Fitting a nanobody to a DUF3024 protein

The nanobody followed here covers a mixed patch of a DUF3024 family protein from Comamonadaceae: a short helix preceded by two prolines, the neighboring strands, and a loop near the C-terminus that carries a tryptophan. Arginines are scattered among the hydrophobic side chains. No assay stands behind what follows, since both the structures and the outcomes come from computer predictions.

The target sequence is MAFSEFEVRRIIKVVAGFVEKRRPPAYVRDQLDLMFSIEGQSVLLRQKRRLMDGEVIERPFAKATWVKTQQVWKLYWQRADLKWHSYEPAAAVSTIEAFCDVVDKDLYRCFWG

The starting nanobody is QVQLVESGGGLVQPGGSLRLSCAASGITGIILVMGWYRQAPGKQRELVARSPRGGSTEYADSVKGRFTISRDNDKSTVYLQMNSLKPEDTAVYYCNIVEAGRGGIRYSESWGQGTQVTVSS

Structure prediction before any mutation:
Amino acid sequence: MAFSEFEVRRIIKVVAGFVEKRRPPAYVRDQLDLMFSIEGQSVLLRQKRRLMDGEVIERPFAKATWVKTQQVWKLYWQRADLKWHSYEPAAAVSTIEAFCDVVDKDLYRCFWG
Amino acid sequence: QVQLVESGGGLVQPGGSLRLSCAASGITGIILVMGWYRQAPGKQRELVARSPRGGSTEYADSVKGRFTISRDNDKSTVYLQMNSLKPEDTAVYYCNIVEAGRGGIRYSESWGQGTQVTVSS
């Protein structure tokens, strides 16, 4: 069920462009950064944060999972319980671009904090 | 709202010293980076000194060895000690802070209104 190499390259182009647009300035990135990963049928947006003791943590905050039978991306956000919850304001979108747009707008302050 | 108030600017002779202060209020998250920038008339704003939390301080080449950035974590105050001042240091000096929440990835940059430093004989 993994994406084809062609599918992965297209997803990377779109999501990397979004991540680069939203990343903090380079001089902040040692402290706070935005990145993504592709895991199976899912695209995850991840935050990197340096703690006061110097430890660096990475945590996902947004996920889009491709459901082939429905031809949609199902959207999830991570709540305070650190579990994935359906993003009910837009539970599914048709394109990876739409996922990035939903996260970018963050109408209910679920993703960016 | 984060508010930054610079003080300590003024008129000084070449070779003199000044200490700029930047008092921050309204901080609700974690300060990631503090810095000083300056802008001379007709020039672009330029970095003077930048101090990331837990990281190495960066200085513009033109001020290395003469200027020192420091901070008082208890008072949310950032300082710029300026020694051996030169006429080319004449500019408006701006304090800058990058803040983030304790969680999430939202961040913001805040700027003071500036304090004038004039180095003239």
């Amino acid at each position: 069920m993994a994406f084809s190499e062609f599918e992965v390259r297209r997803i990377i182009k779109v999501v990397a462009g979004f991540v680069e647009k939203r990343r903090p300035p380079a001089y902040v990135r040692d402290q706070l950064d935005l990145m993504f990963s592709i895991e199976g049928q899912s695209v995850l947006l991840r935050q990197k944060r340096r703690l006061m003791d110097g430890e660096v943590i990475e945590r996902p905050f947004a996920k889009a999972t491709w459901v082939k039978t429905q031809q949609v991306w199902k959207l999830y956000w991570q709540r305070a319980d650190l579990k994935w919850h359906s993003y009910e304001p837009a539970a599914a979108v048709s394109t990876i671009e739409a996922f990035c747009d939903v996260v970018d707008k963050d109408l209910y302050r679920c993703f960016w904090g | 709202q984060v508010q930054l108030v610079e003080s300590g600017g003024g008129l000084v002779q070449p070779g003199g010293s000044l200490r700029l202060s930047c008092a921050a209020s309204g901080i609700t998250g974690i300060i990631l980076v503090m810095g000083w920038y300056r802008q001379a008339p007709g020039k672009q704003r330029e970095l003077v000194a930048r101090s990331p939390r837990g990281g190495s301080t960066e200085y513009a080449d033109s001020v290395k060895g003469r200027f020192t950035i420091s901070r008082d974590n208890d008072k949310s105050t950032v300082y710029l000690q300026m020694n051996s001042l030169k006429p080319e240091d004449t500019a408006v000096y701006y304090c800058n802070i990058v803040e983030a929440g304790r969680g999430g990835i939202r961040y913001s940059e805040s700027w003071g209104q500036g304090t004038q430093v004039t180095v003239s004989s």

Numbering runs sequentially along each chain, without an antibody scheme. At the start, the nanobody's CDR1 and CDR2 meet the target around Tyr27 and Gln31, while CDR3 reaches from Pro24 to Arg49 and Trp112. Each trial modifies the running best. Mutated residues always belong to the nanobody, and the residues they touch belong to the target.

Trial 1 makes G104P/I105Y/E109G in CDR3. Gly104 has a backbone hydrogen bond to Arg49, and Glu109 bonds to Tyr27. Ile105 rests against the target's Leu32, Gln47, Phe61 and Trp112, also bonding to the Trp112 backbone. The variant scores far below the starting design. The model cannot place it reliably, so no contacts explain the drop.

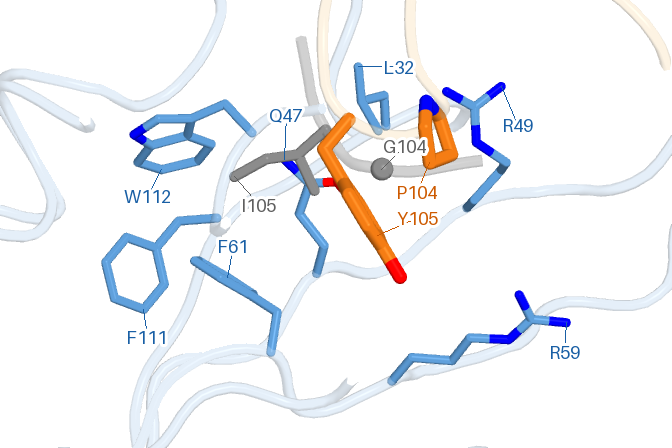
I105Y and G104P near the target's Arg49, Phe61 and Trp112, with old side chains gray, new ones orange and target residues blue. Only one of the repeated predictions is pictured each time, with dashes for its possible hydrogen bonds; the description keeps to bonds found in a majority of the models.

Trial 2, I105R/R106Y/Y107V, replaces Ile105 and the next two residues. Arg106 forms a salt bridge with the target's Asp106 and contacts Trp112 and Gly113, while Tyr107 covers Pro24, Pro25 and Leu32. Predicted affinity is lower. Arg105 still reaches Phe61 and Trp112, but Tyr106 only grazes Trp112, and Val107 misses Pro25. Any of these changes could contribute.

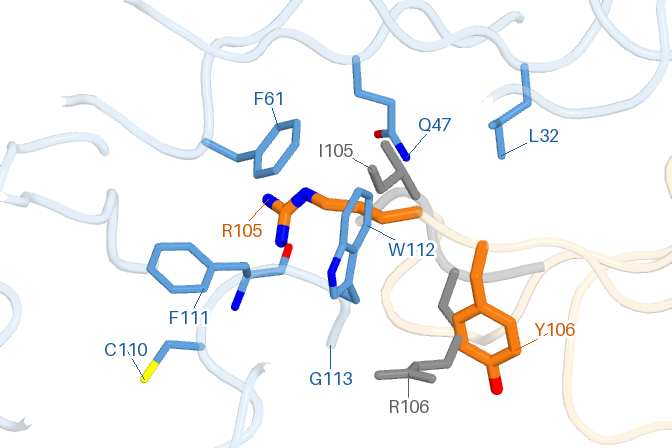
I105R and R106Y beside the target's Gln47, Phe61 and Trp112.

Trial 3 tests E109Y, at the glutamate that bonds to Tyr27. Predicted binding is essentially unchanged. The tyrosine leans on Pro25 instead, so the original hydrogen bond appears replaceable.

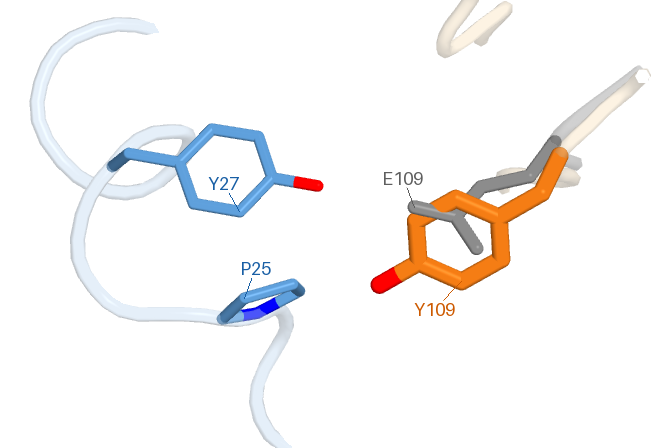
E109Y with the target's Pro25 and Tyr27.

Trial 4 combines R53G/V98Q/Y107L. In CDR2, Arg53 bonds to Gln31 and the backbone of the target's Arg50, and touches Met52. Val98 sits against Tyr27 and Val28, and Tyr107 against the two prolines. This design is predicted to bind more weakly. Gly53 hardly reaches Gln31, Gln98 bonds to Tyr27 but leaves Val28, and Leu107 touches Pro25 and Val28 without Pro24 or Leu32. Thinner packing across these sites is a plausible cause.

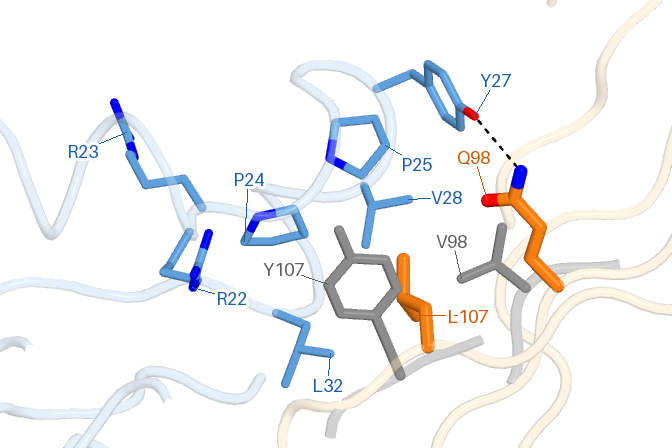
Y107L and V98Q near the target's Pro24, Pro25, Tyr27 and Val28.

Trial 5 is G101S, at a glycine whose backbone bonds to Arg49. It scores about level with the running best. The serine loses that bond and merely brushes Trp112, which suggests the bond is dispensable here.

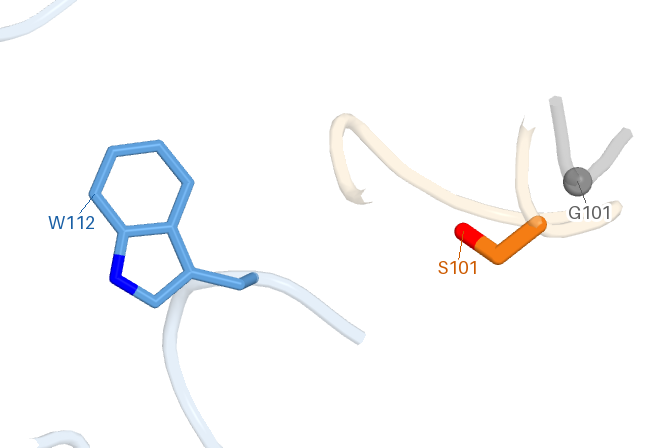
G101S and the target's Trp112.

Trial 6, I30D/Y107M, changes a CDR1 isoleucine that just skims Arg49, along with the tyrosine over the prolines. Predicted affinity holds steady. Asp30 forms a salt bridge with Arg49, and Met107 covers both prolines and Val28. A flexible hydrophobic chain may stand in for the ring, though the two mutations could also offset each other.

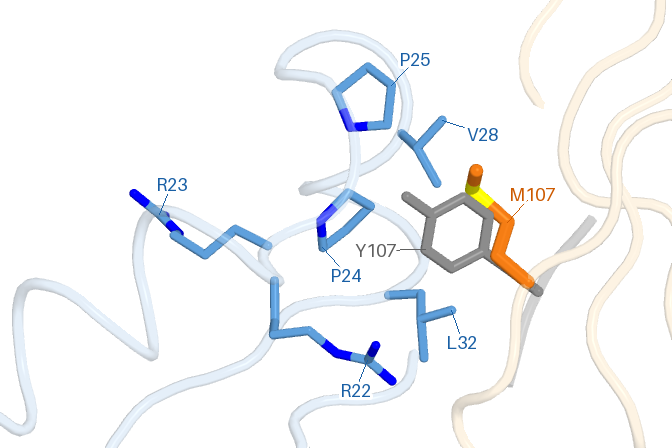
Y107M against the target's Pro24, Pro25 and Val28.

Trial 7 introduces G103R/I105P. Gly103 makes only faint contact with Arg49, while Ile105 occupies the patch around Phe61 and Trp112. The pair is predicted to boost binding greatly and becomes the running best. Pro105 keeps Gln47, Phe61 and Trp112 and reaches Leu34. Arg103 touches Ala80 and bonds to Gln47 through its backbone, despite lying near the positive Arg59. Several polar contacts disappear, including the nanobody's salt bridge from Arg106. A stiffer, better seated loop may outweigh those losses.

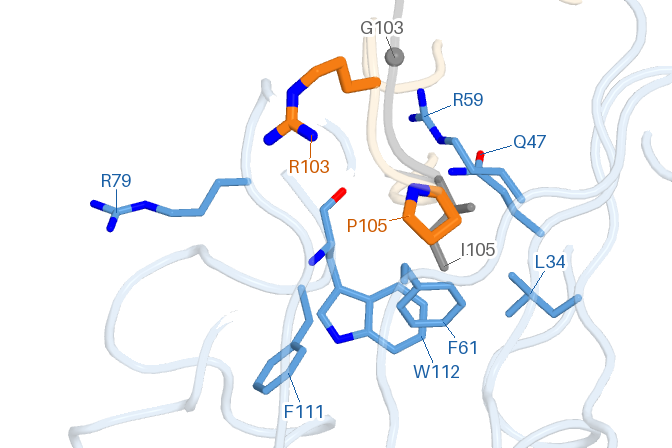
I105P and G103R among the target's Leu34, Gln47, Arg59, Phe61 and Trp112.

Trial 8 makes P105N, replacing the ring that touches Leu34, Gln47, Phe61 and Trp112. Predicted affinity is much lower. Asn105 adds hydrogen bonds to Gln47 and the backbones of Phe111 and Trp112, but loses Leu34, and the nanobody's Arg103 loses its bond to Gln47. This site seems to value proline's nonpolar, rigid ring over extra hydrogen bonds.

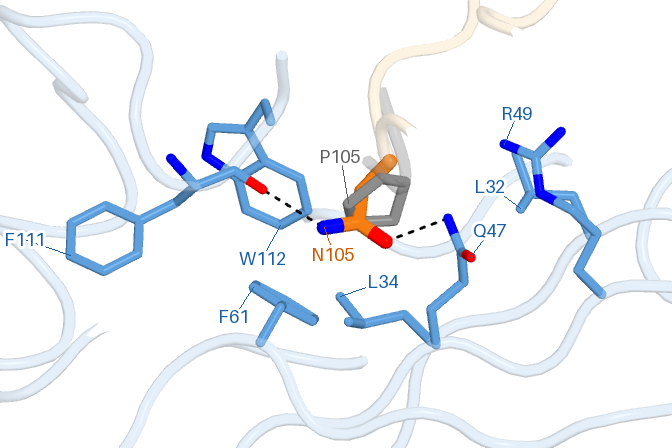
P105N with the target's Leu34, Gln47, Phe61 and Trp112.

Trial 9 is I30D/G104N/P105L. Ile30 is at the edge of Arg49, Gly104 bonds to that arginine, and Pro105 sits in its hydrophobic patch. The variant scores below the running best. Asp30 forms no salt bridge this time, and Asn104 keeps the backbone bond. Leu105 touches Phe61 and Trp112 but not Leu34, hinting that hydrophobicity alone cannot replace proline, although the mutations are not separated.

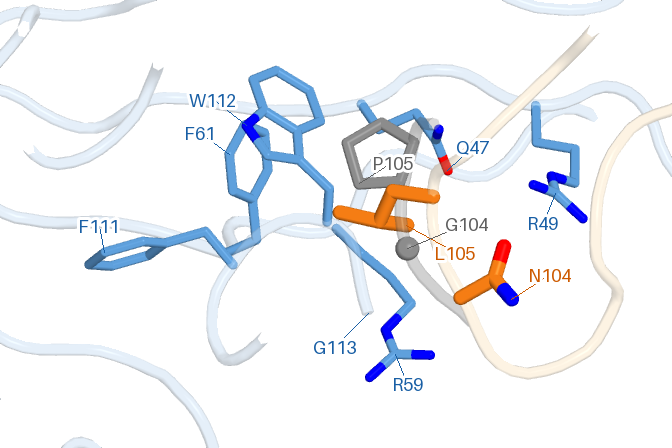
P105L and G104N near the target's Gln47, Arg49, Phe61 and Trp112.

Trial 10, R102L/R106T, swaps two CDR3 arginines. Arg102 lightly touches Arg49 and Gly113. Arg106 lies against Trp112 and bonds to its backbone, close to the target's Arg109. The change is predicted to diminish binding. Leu102 remains peripheral, and Thr106 touches Trp112 without the backbone bond. That loss may matter more than any relief from charge repulsion.

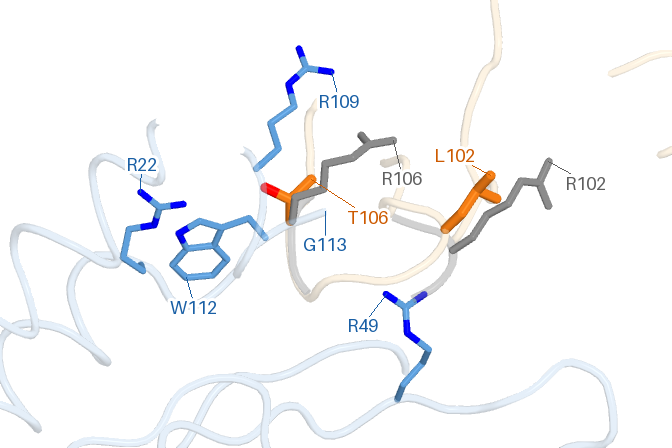
R106T and R102L with the target's Arg49, Arg109 and Trp112.

Trial 11 reverses a charge with R103D. The arginine touches Ala80, sits near Arg59 and bonds to Gln47 through its backbone. Predicted binding barely moves. Asp103 keeps only the backbone bond, so charge seems unimportant here. That points toward Pro105 as the main source of the gain in trial 7, though it is never tested alongside Gly103.

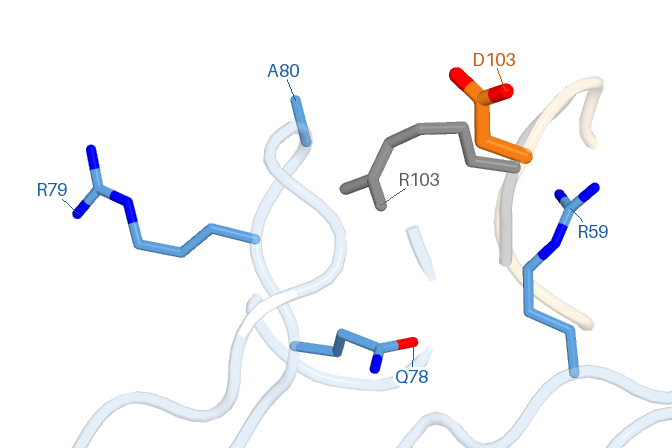
R103D near the target's Arg59, Arg79 and Ala80.

Trial 12 brings in R53I/G55R/A100V. Arg53 contacts the target's Gln31, Arg50 and Met52, Gly55 has no stable partner, and Ala100 scarcely reaches Leu32 and Arg49. The design is predicted to bind more tightly and takes over as the running best. Ile53 keeps the backbone bond to Gln31 and nestles against Gln31, Leu51 and Met52. Arg55 forms a salt bridge with the target's Asp30, despite lying against its Arg50, and Val100 fills the space by Leu32 and Arg49. Closer packing and the charge pair may both help.

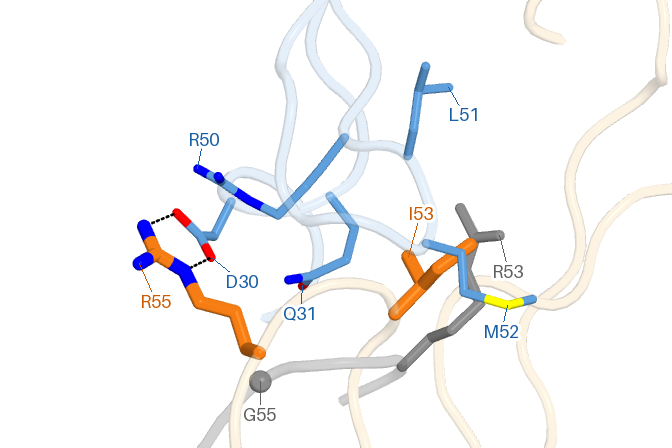
R53I and G55R beside the target's Asp30, Gln31, Arg50, Leu51 and Met52.

Trial 13, I53M/V100Y, changes the isoleucine against Gln31, Leu51 and Met52 and the valine against Leu32 and Arg49. It scores far below the running best. Met53 retains only Met52, while Tyr100 keeps the valine's partners and bonds to the backbone of the target's Arg50. The nanobody's Leu32, Pro52 and Val98 all lose contacts, so the longer side chains may be shifting the pose.

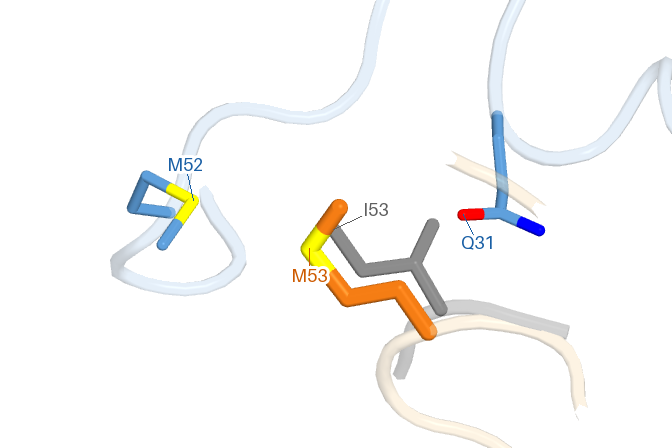
I53M with the target's Gln31 and Met52, the old binder laid onto the new pose.

Trial 14 makes R50Q/P105K/R106L. The nanobody's Arg50 bonds to the Tyr27 backbone, Pro105 sits by Leu34, Phe61 and Trp112, and Arg106 holds Trp112 and Gly113. Predicted affinity is far lower. Gln50 and Lys105 hardly touch the target, and Leu106 moves toward Leu32 and Gln47. With bonds from the nanobody's Gly101 and Arg102 also gone, CDR3 appears to have slipped out of place.

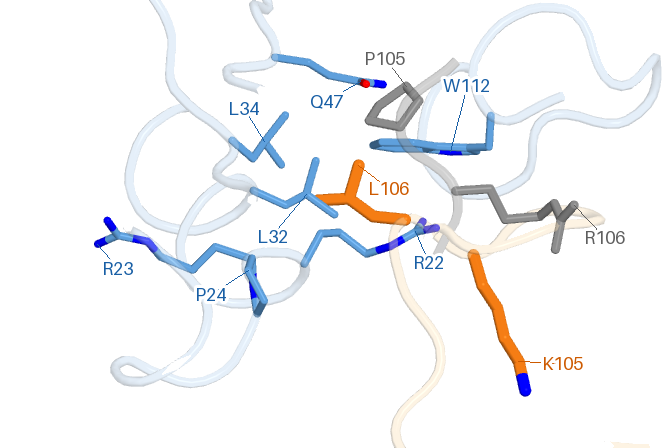
R106L and P105K near the target's Arg22, Leu32, Gln47 and Trp112.

Trial 15, R50M/G104Y, alters the arginine bonded to Tyr27 and the glycine bonded to Arg49. The result scores on a par with the running best. Met50 only skims Tyr27, while Tyr104 keeps the backbone bond and adds contact with Trp112 and Gly113. The nanobody's Arg103 loses several hydrogen bonds, so gains and losses may cancel.

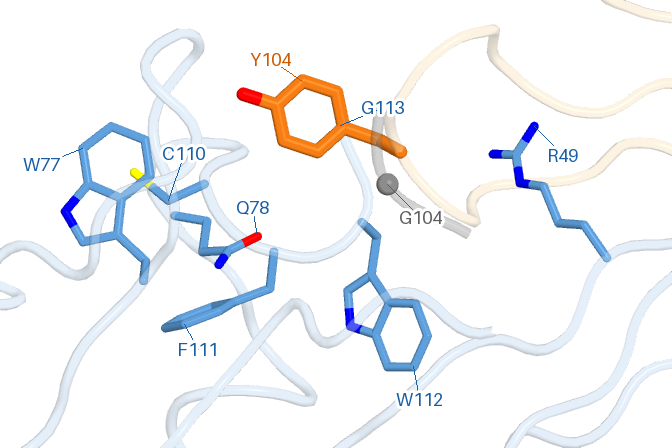
G104Y alongside the target's Arg49, Trp112 and Gly113.

Trial 16 is P52S, at a CDR2 proline that rests on Gln31. This mutation is predicted to diminish binding sharply. Ser52 finds no lasting contact, neighboring Ile53 stops packing against Gln31 and Leu51, and the Leu32 residues of the two chains separate. The proline probably holds CDR2 in a shape that seats its neighbors.

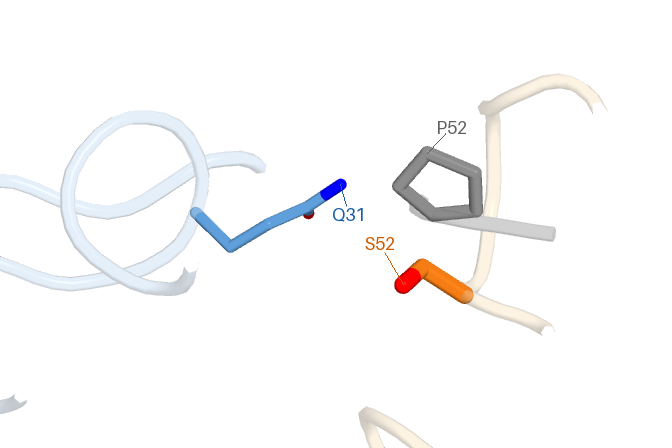
P52S and the target's Gln31.

Trial 17 makes Y107W, enlarging the ring over the target's Pro24, Pro25 and Leu32. Predicted affinity is higher, and this becomes the running best. Trp107 keeps those partners, extends to Arg23 and bonds to the Arg22 backbone. The broad indole likely suits the proline surface, with its NH well placed for a backbone carbonyl.

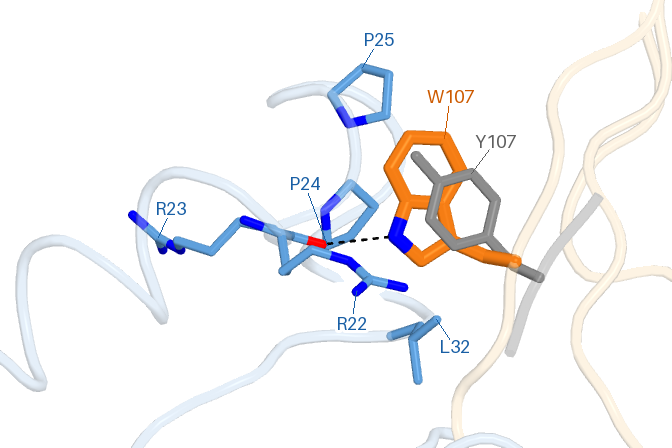
Y107W against the target's Arg22, Arg23, Pro24, Pro25 and Leu32.

The best design overall carries R53I/G55R/A100V/G103R/I105P/Y107W. It scores far above the starting nanobody, and its interface is modelled with confidence.

Its sequence is QVQLVESGGGLVQPGGSLRLSCAASGITGIILVMGWYRQAPGKQRELVARSPIGRSTEYADSVKGRFTISRDNDKSTVYLQMNSLKPEDTAVYYCNIVEVGRRGPRWSESWGQGTQVTVSS

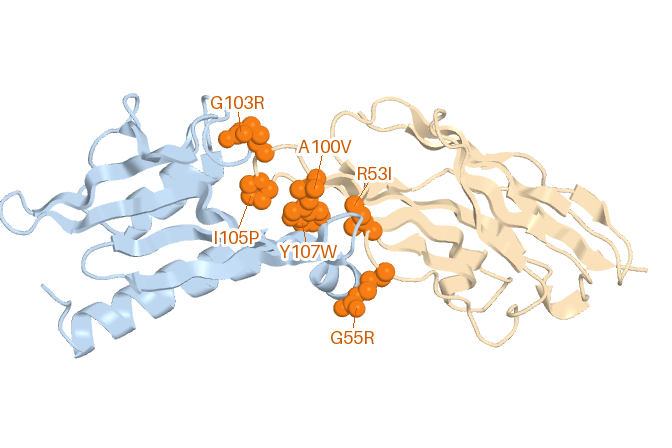
The final complex, with the target pale blue, the nanobody pale orange and side chains that differ from the start as orange spheres.

The predictions favor a binder with firmly shaped loops and well fitted nonpolar side chains. In CDR3, that means proline at 105 against the target's Leu34, Phe61 and Trp112, and tryptophan at 107 over its Pro24 and Pro25. Arg106 is worth keeping beside Trp112, where it again pairs with the target's Asp106 in the final model, although it is only ever replaced in combination. In CDR2, Pro52 is favored against Gln31. Ile53, Arg55 and CDR3's Val100 help as a group, offering compact branched side chains to the target's Leu51, Met52 and Leu32 and a positive charge to its Asp30.

Nanobody positions 101, 103 and 109 tolerate the single substitutions tried, and 104 can take a large ring, at least alongside R50M. The predictions argue against replacing either Pro52 or Pro105, lengthening 53 and 100 together, or trading close packing for additional hydrogen bonds.